Side-chain substitutions in a minibinder against an anti-sigma factor antagonist

The target was an anti-sigma factor antagonist from Alteromonadales, possibly a single domain of the protein. Its binding site was a largely helical surface that mixed nonpolar, small polar and charged side chains.

Target sequence: MSLSNEKVNDSTIVINIDEQRFDAVTAPRFKQYFLDTVGAQSCNVVLDLSRVNFMDSSGLGVLISSLKHLNSQGAIVLVGIQSNVQALMTLTRMDRLFPQCANVEEALNLAVS

Starting binder, a helical protein of 83 residues: SESDDSILEKLKEMLREATDPEDKTNRIKVIIIYLLEEDEIEAAVELYQRFRKQIEKVFEKNPNLDKAKRDFQRLEEELADRQ

In silico complex, binder last:
Amino acid sequence: MSLSNEKVNDSTIVINIDEQRFDAVTAPRFKQYFLDTVGAQSCNVVLDLSRVNFMDSSGLGVLISSLKHLNSQGAIVLVGIQSNVQALMTLTRMDRLFPQCANVEEALNLAVS
Amino acid sequence: SESDDSILEKLKEMLREATDPEDKTNRIKVIIIYLLEEDEIEAAVELYQRFRKQIEKVFEKNPNLDKAKRDFQRLEEELADRQ
């Protein structure tokens, strides 16, 4: 499994996806990992997508469902989005639900403030 | 309950804000996918049926949208399978 996390503090977790695809095959594994990592806590998640070069509707559905799990008690900030994924986010207007940053350091400044 | 799902309400608000028929179709697709991911099959089917004629008209008027049309055909098949 090419997923890892780092708990930066009590309210912020960085999750790394070391996969090229975020689709019907890989997204369910992320969802389970997300639930196990976050649990019931209120937190912001910084999701590092810098290795991901393809995402489809299944991946997008899992991201939205993960955000629902936080139940307005935190945000999911996307980091390192490649052009194909950015195009999907723009086409679907999901940029309104998922703040985007160039790198983890920038995202941590946003999530902490 | 559905009223406790703040993400769904946000997605519905975004759907109501759509002014372009093609854009509206994309936002309907997103909501259906979300509902399927949440295992809300009846709600997903109901939403699809509510907008089905509108979706068909968009593809009728825009025959060059072959990929989007195939995406909705697969979605329709998934909805039928999961009922």

All structures and binding outcomes here were computed, and none was tested by experiment. Each variant was compared with its parent, the best design up to that point. Residues belong to the binder unless marked as the target's.

1. The variant p.Lys10Gly/p.Glu37Asp altered helices 1 and 2. Lys10 had packed against target Leu97, near the like charge of target Arg96, and Glu37 against target Val62. Predicted affinity fell sharply, and the pair was dropped. No reliable binding pose emerged. Glycine and aspartate both shorten the side chain and favor helices less, so either could have been responsible.

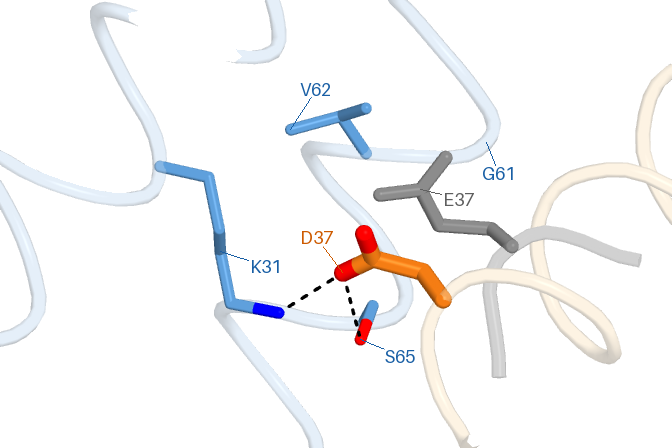
The substitution p.Glu37Asp near target Lys31, Gly61, Val62 and Ser65, with the old side chain gray, the new one orange and target residues blue. Throughout, dashed lines are the polar contacts of just the one model drawn; only those that persist from model to model count as bonds in the text.

2. In helix 1, p.Glu17Pro replaced a glutamate that formed a salt bridge with target Arg96. The result was a large predicted loss, and Glu17 stayed. The variant could not be placed on the target with confidence. Proline has neither a charge nor a backbone amide hydrogen, so it probably both removed the bridge and disturbed the helix.

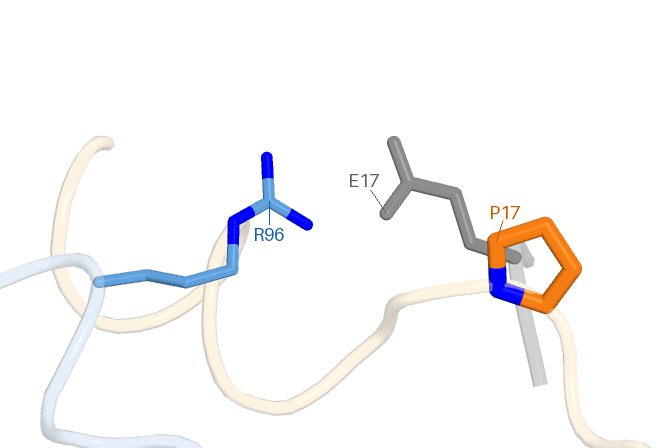
The substitution p.Glu17Pro beside target Arg96, with the variant laid onto the parent's pose.

3. Val30, in helix 2, rested on target Thr92 and Met94, and p.Val30Ile enlarged it by one carbon. Predicted affinity hardly moved, so valine was retained. Isoleucine only grazed target Leu60, Ile64 and Met94, while Met14 and Glu38 lost some packing. The extra bulk seemed tolerable but bought no closer fit.

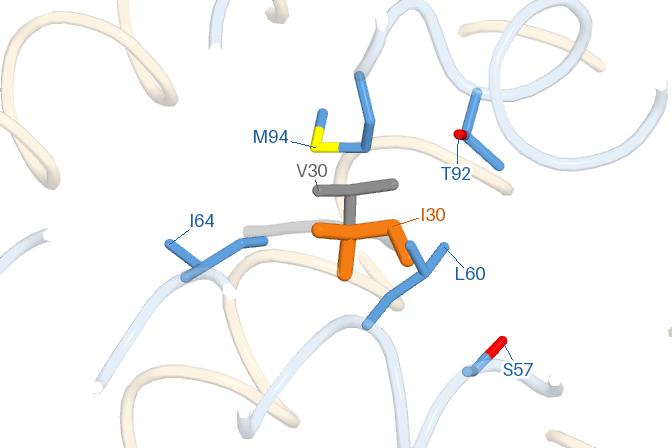
The substitution p.Val30Ile among target Ser57, Leu60, Ile64, Thr92 and Met94.

4. The substitution p.Glu38Trp concerned a helix 2 glutamate that hydrogen-bonded to target Ser65 and both packed and formed a salt bridge with target Lys68. It was predicted to weaken binding severely and was rejected. The modelled pose was too uncertain to interpret. A bulky, neutral ring presumably could not stand in for a carboxylate between a hydroxyl and a positive charge.

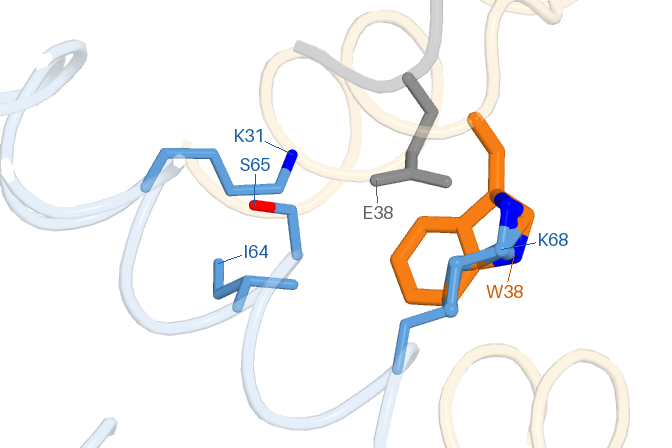
The substitution p.Glu38Trp near target Lys31, Ile64, Ser65 and Lys68.

5. In p.Val30Ser/p.Glu37Leu, the valine on target Thr92 and Met94 became polar, and the glutamate on target Val62 became nonpolar. Predicted affinity decreased steeply, and the parent stood. No dependable pose was found. Serine may have suited the nonpolar patch poorly, or position 37 may have needed its charge; the pair could not distinguish these explanations.

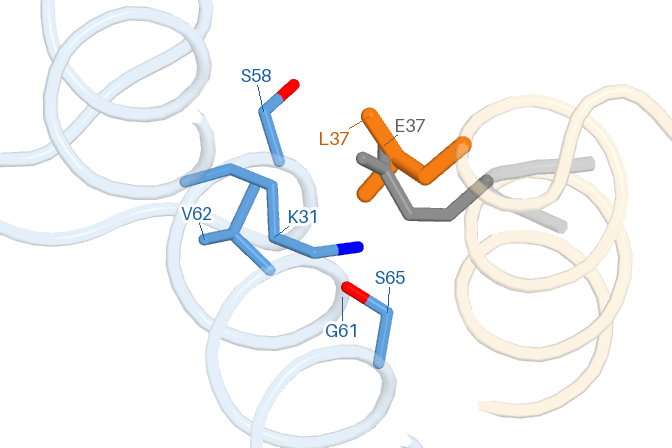
The substitution p.Glu37Leu near target Lys31, Ser58, Gly61, Val62 and Ser65.

6. Met14, in helix 1, lay against target Arg93, Met94 and Arg96 before the substitution p.Met14Ile. Predicted affinity increased, and this variant became the parent. Ile14 still packed on both target arginines but no longer on target Met94. A compact, less flexible side chain may have fitted better against the arginines' hydrocarbon stems.

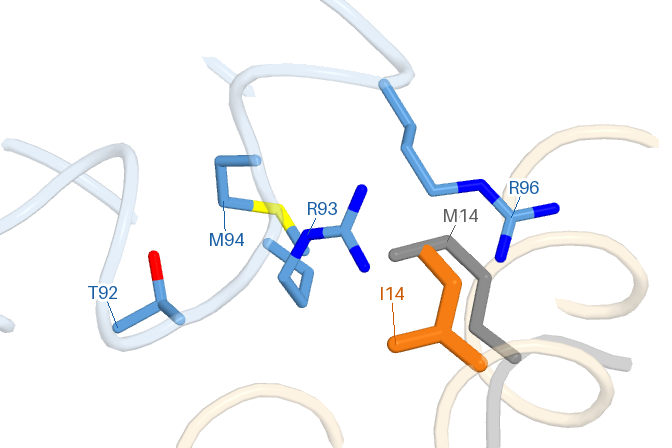
The substitution p.Met14Ile beside target Thr92, Arg93, Met94 and Arg96.

7. The variant p.Ile7Leu/p.Glu17Leu changed the isoleucine packed on target Leu67 and Lys68 and the glutamate paired with target Arg96. A large predicted loss followed, and neither substitution was kept. Leu7 now met target Ile64, Lys68 and Leu97, whereas Leu17 scarcely reached target Arg96. Nearby, Asp4 took over from Asp5 against target Lys68. Losing the salt bridge was a plausible cause, consistent with p.Glu17Pro, although the repacking at position 7 could also have contributed.

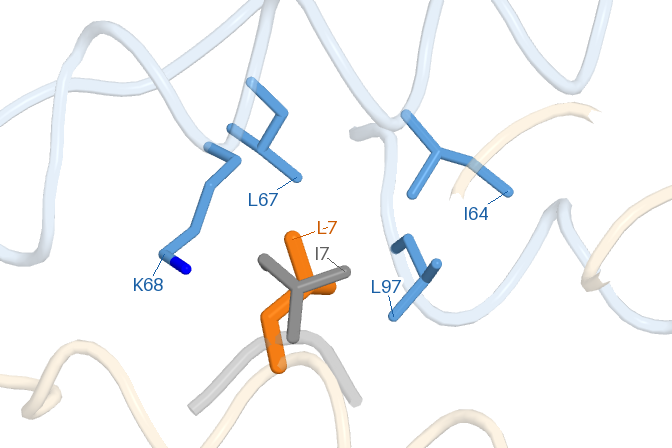
The substitution p.Ile7Leu among target Ile64, Leu67, Lys68 and Leu97.

8. With p.Lys29Tyr, an aromatic ring replaced a helix 2 lysine that only brushed target Ser57. Predicted affinity was essentially unchanged, and the parent was kept. Tyr29 packed on target Ser57, Ile14 reached target Leu97 and Asn62 reached target Leu91, but Tyr34 lost its contact with target Ser65. These gains and losses may have offset each other.

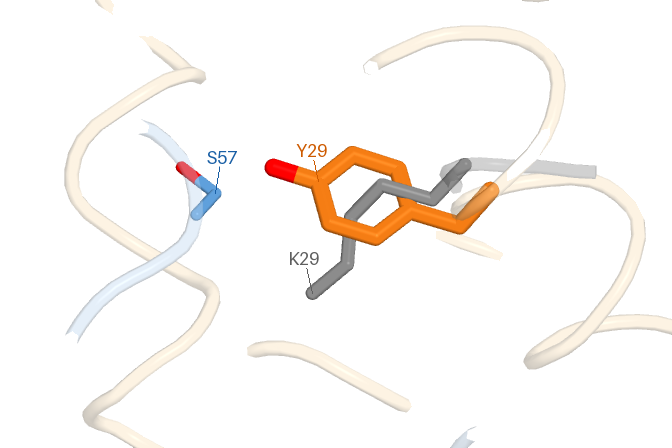
The substitution p.Lys29Tyr next to target Ser57.

9. The variant p.Asn26Ala/p.Ile33Ser shrank two helix 2 residues. Asn26 had made glancing contact with target Leu91, and Ile33 had packed on target Ser57. The pair was predicted to strengthen binding and was carried forward. Ala26 settled against target Leu91, Ser33 hydrogen-bonded to the side chain and backbone of target Ser57, and Arg27 gained packing on target Thr92. Each new residue appeared to match its partner's polarity better, though their contributions were not separated.

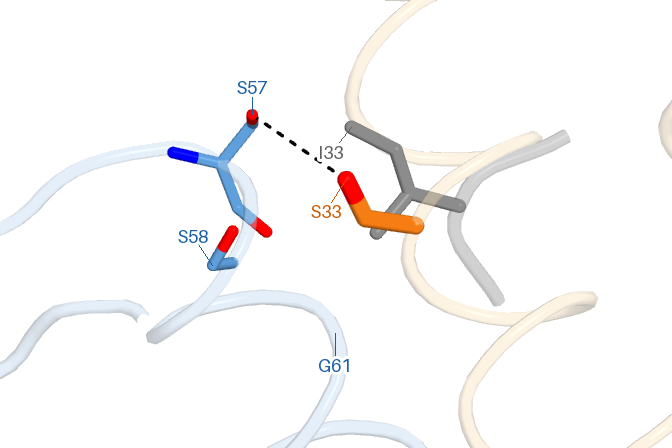
The substitution p.Ile33Ser near target Ser57, Ser58 and Gly61.

10. Leu11, in helix 1, sat on target Ile64 and Met94 and was lengthened by p.Leu11Met. There was no clear predicted gain or loss, so leucine remained. Methionine kept those partners and added target Leu97, while Ser33 lost its packing on target Ser57. This nonpolar patch apparently accepted either side chain.

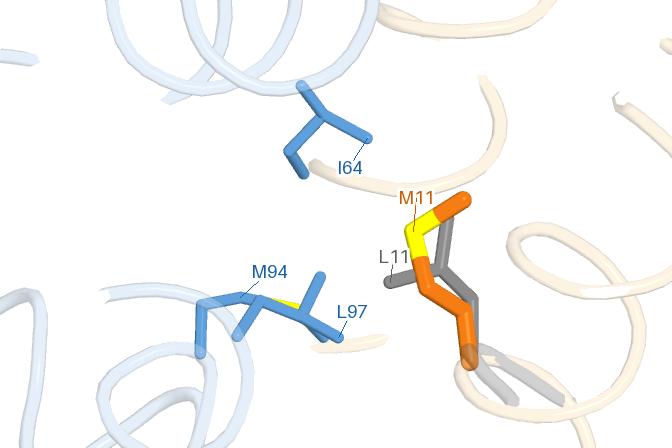
The substitution p.Leu11Met among target Ile64, Met94 and Leu97.

11. The variant p.Ser6Pro/p.Lys67Gln involved residues in helices 1 and 4, neither in steady contact with the target. Predicted affinity stayed level, and the pair was not adopted. The new residues also remained clear of the target. Proline was probably tolerated here, unlike at position 17, because it lay at the start of the helix and displaced no contact.

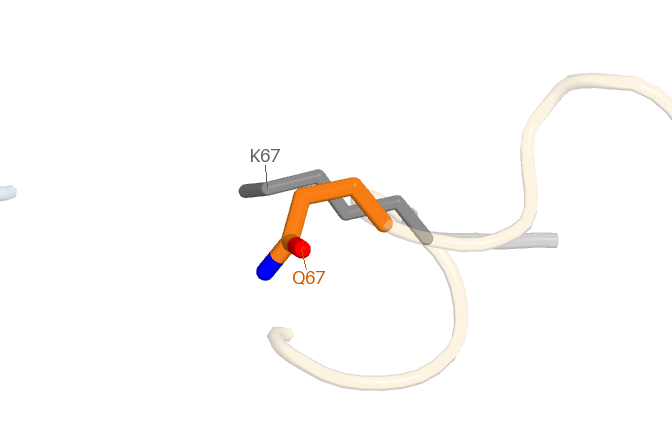
The substitution p.Lys67Gln, with no target residue close enough to be drawn.

12. In p.Lys29Ala/p.Leu47Thr, Lys29 had by now been packing on target Ser57, whereas Leu47, in helix 3, had no lasting target contact. Predicted affinity rose greatly, making this the new parent. Ala29 hardly touched target Ser57, and Thr47 stayed off the interface. Elsewhere, Glu22 gained packing on target Leu91 and Glu37 on target Gly61, while Asp71 approached the like charge of target Asp56. These contacts did not readily explain so large a gain. The binder may have seated better, but neither substitution could be credited alone.

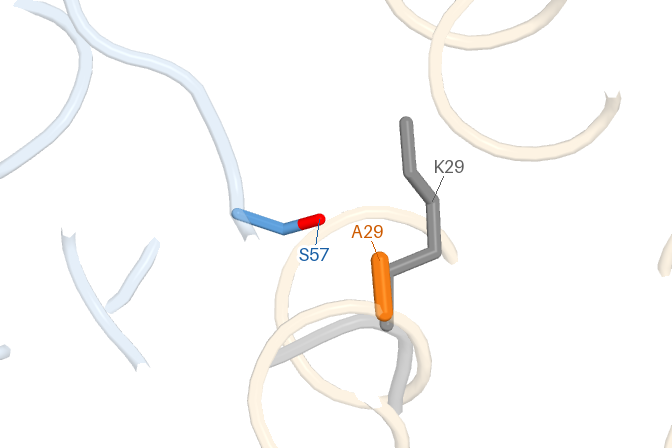
The substitution p.Lys29Ala next to target Ser57.

13. The variant p.Lys10Thr/p.Lys57Arg changed the lysine on target Leu97 and a helix 3 lysine with no steady target contact. Predicted binding was about the same, and the parent was retained. Thr10 packed on target Arg96 and Leu97, while Arg57 stayed out of contact. Salt bridges appeared from Glu13 to target Arg96 and from Glu17 to target Arg93. They may have been offset as Leu11 and Val30 left target Met94 and Arg27 left target Thr92.

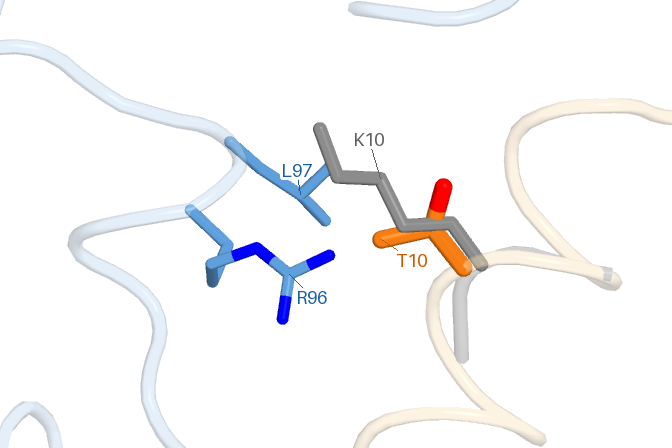
The substitution p.Lys10Thr beside target Arg96 and Leu97.

14. The charge reversal p.Arg27Glu affected a helix 2 arginine that hydrogen-bonded to the backbone of target Leu91 and packed on target Thr92. Predicted affinity fell heavily, and arginine was kept. Glu27 packed on target Thr92 and Arg93 and formed a salt bridge with target Arg96, but the pose shifted. Leu11 lost target Ile64 and Met94, and Ile14 lost target Arg93. Glutamate cannot donate a hydrogen bond to a backbone carbonyl, and its new bridge may have drawn the binder out of register.

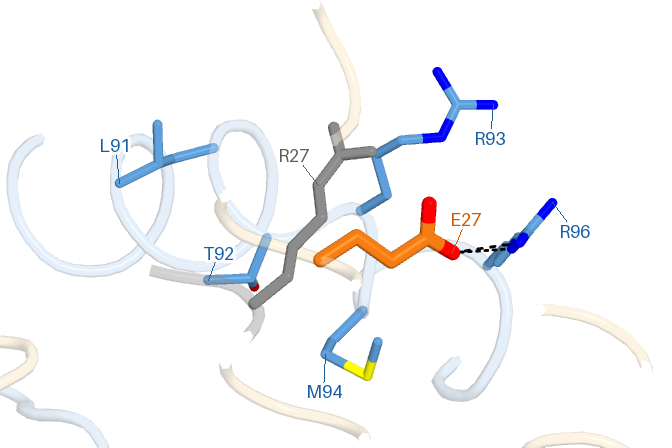
The substitution p.Arg27Glu near target Leu91, Thr92, Arg93, Met94 and Arg96.

15. In p.Ile14Thr/p.Ser33Tyr, the old isoleucine had rested on target Arg93 and Arg96, and the old serine had hydrogen-bonded to target Ser57. Predicted affinity decreased, and the variant was set aside. Thr14 retained only target Arg93, and Tyr33 packed on target Ser57 and Ser58 without the hydrogen bonds. Val30 also lost target Met94, and Glu37 lost target Gly61. Less nonpolar surface at position 14, more bulk at position 33, or both could account for the decline.

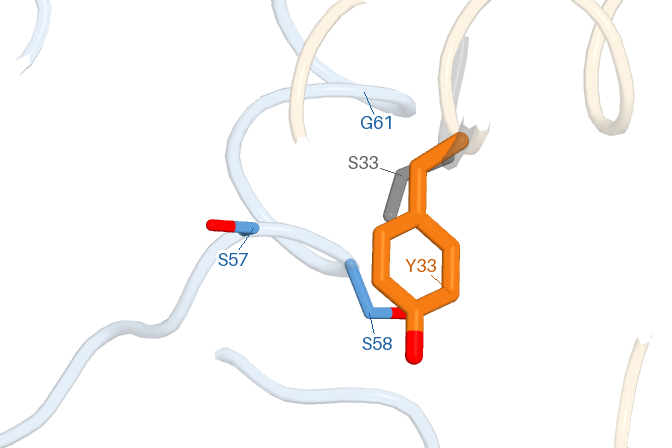
The substitution p.Ser33Tyr near target Ser57, Ser58 and Gly61.

16. On its own, p.Lys10Thr replaced the lysine lying against target Leu97. Predicted affinity held steady, and the parent did not change. Thr10 kept that contact, and the exchange of packing for salt bridges seen in variant 13 recurred, so it had not required Arg57. Position 10 apparently did not need a positive charge.

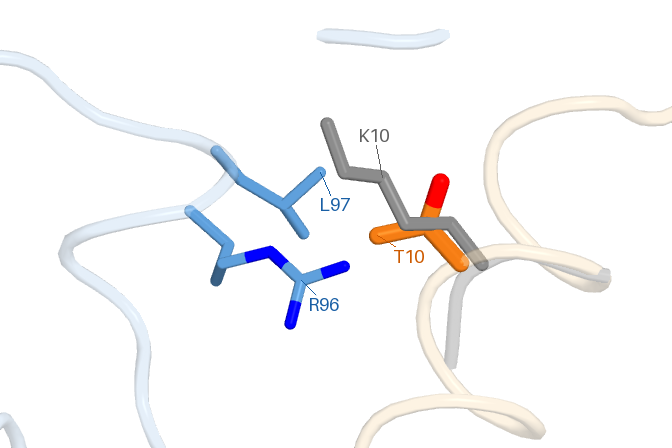
The substitution p.Lys10Thr, made alone, beside target Arg96 and Leu97.

17. Asp23, in helix 2, just reached target Leu91, and p.Asp23Glu extended it by a methylene group. This made no appreciable difference to predicted affinity and was not kept. Glu23 did pack on target Leu91, but added contact from a charged side chain at the rim was probably worth little.

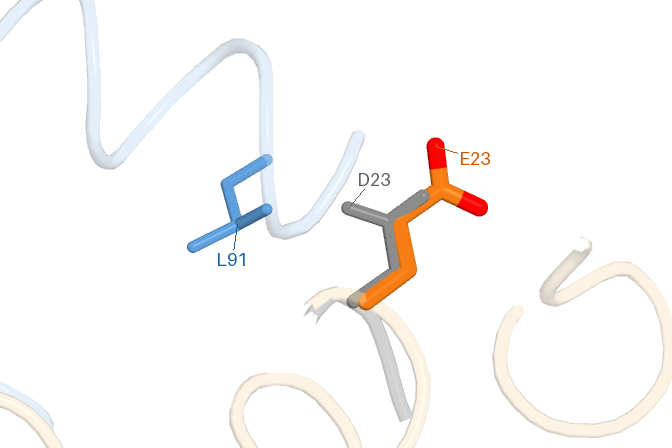
The substitution p.Asp23Glu next to target Leu91.

18. The single substitution p.Lys67Gln removed a charge from helix 4, where the lysine now grazed target Asn84. The variant and its parent were comparable in predicted affinity, so Lys67 stayed. Gln67 packed on target Ala24 and Ser58, Pro63 met target Phe54, and Glu13 paired with target Arg96. Meanwhile, Asp5 lost its salt bridge to target Lys68, Ile14 left target Arg93 and Val30 left target Leu60. The contacts seemed to be redistributed without net benefit.

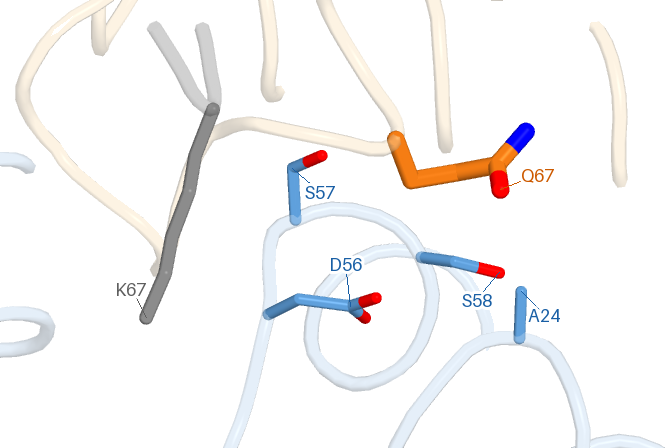
The substitution p.Lys67Gln near target Ala24, Asp56, Ser57 and Ser58, with the parent laid onto the variant's pose.

19. The variant p.Asp23Glu/p.Gln54Glu changed the aspartate skimming target Leu91 and a helix 3 glutamine without a steady target contact. Predicted affinity neither rose nor fell noticeably, and the parent stood. Glu23 again packed on target Leu91, while Glu54 remained away from the target, which probably explained why its charge added nothing.

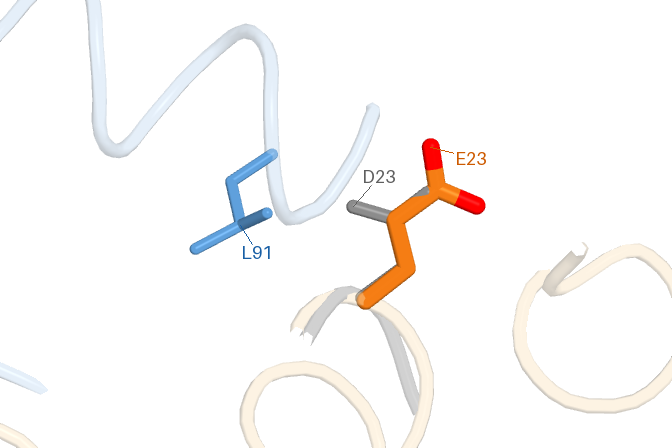
The substitution p.Asp23Glu, from the paired variant, next to target Leu91.

The best design overall was variant 12, which carried p.Met14Ile/p.Asn26Ala/p.Lys29Ala/p.Ile33Ser/p.Leu47Thr relative to the start. Its predicted affinity was far higher than the starting binder's, and its interface was modelled with confidence.

Final binder: SESDDSILEKLKEILREATDPEDKTARIAVIISYLLEEDEIEAAVETYQRFRKQIEKVFEKNPNLDKAKRDFQRLEEELADRQ

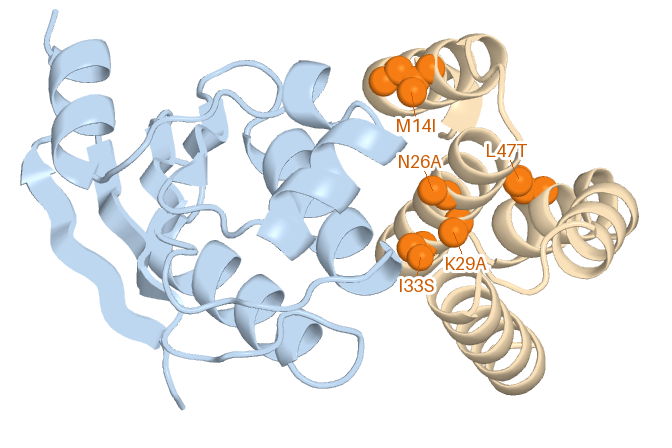
The whole final complex, with the target pale blue, the binder pale orange and side chains that differ from the start as orange spheres.

The predictions favored a nonpolar center supplied by helices 1 and 2. Ile7, Leu11, Val30 and Tyr34 covered a patch including target Leu60, Ile64, Leu67 and Met94, and compact Ile14 lay against target Arg93 and Arg96. Slightly larger nonpolar residues at positions 11 and 30 were tolerated without benefit. The designs with higher predicted affinity also had small side chains facing target Leu91 and Ser57: alanine at 26 and 29, and a hydrogen-bonding serine at 33. These, like Thr47 away from the interface, were supported only as members of pairs.

Around that center, the predictions favored specific polar partners: Glu17 for target Arg96, Glu38 for target Ser65 and Lys68, and Arg27 for the backbone of target Leu91. In the final model, Glu37 also paired with target Lys31, Asp5 with target Lys68 and Arg74 with target Asp56, while Asp71 hydrogen-bonded to target Ser57. The clearest things to avoid were proline at 17, tryptophan at 38 and a negative charge at 27. Every variant that replaced Glu37 also carried a large predicted loss, though always alongside another substitution. Extra rim contacts, and even new salt bridges, brought no predicted gain when they came at the expense of central packing.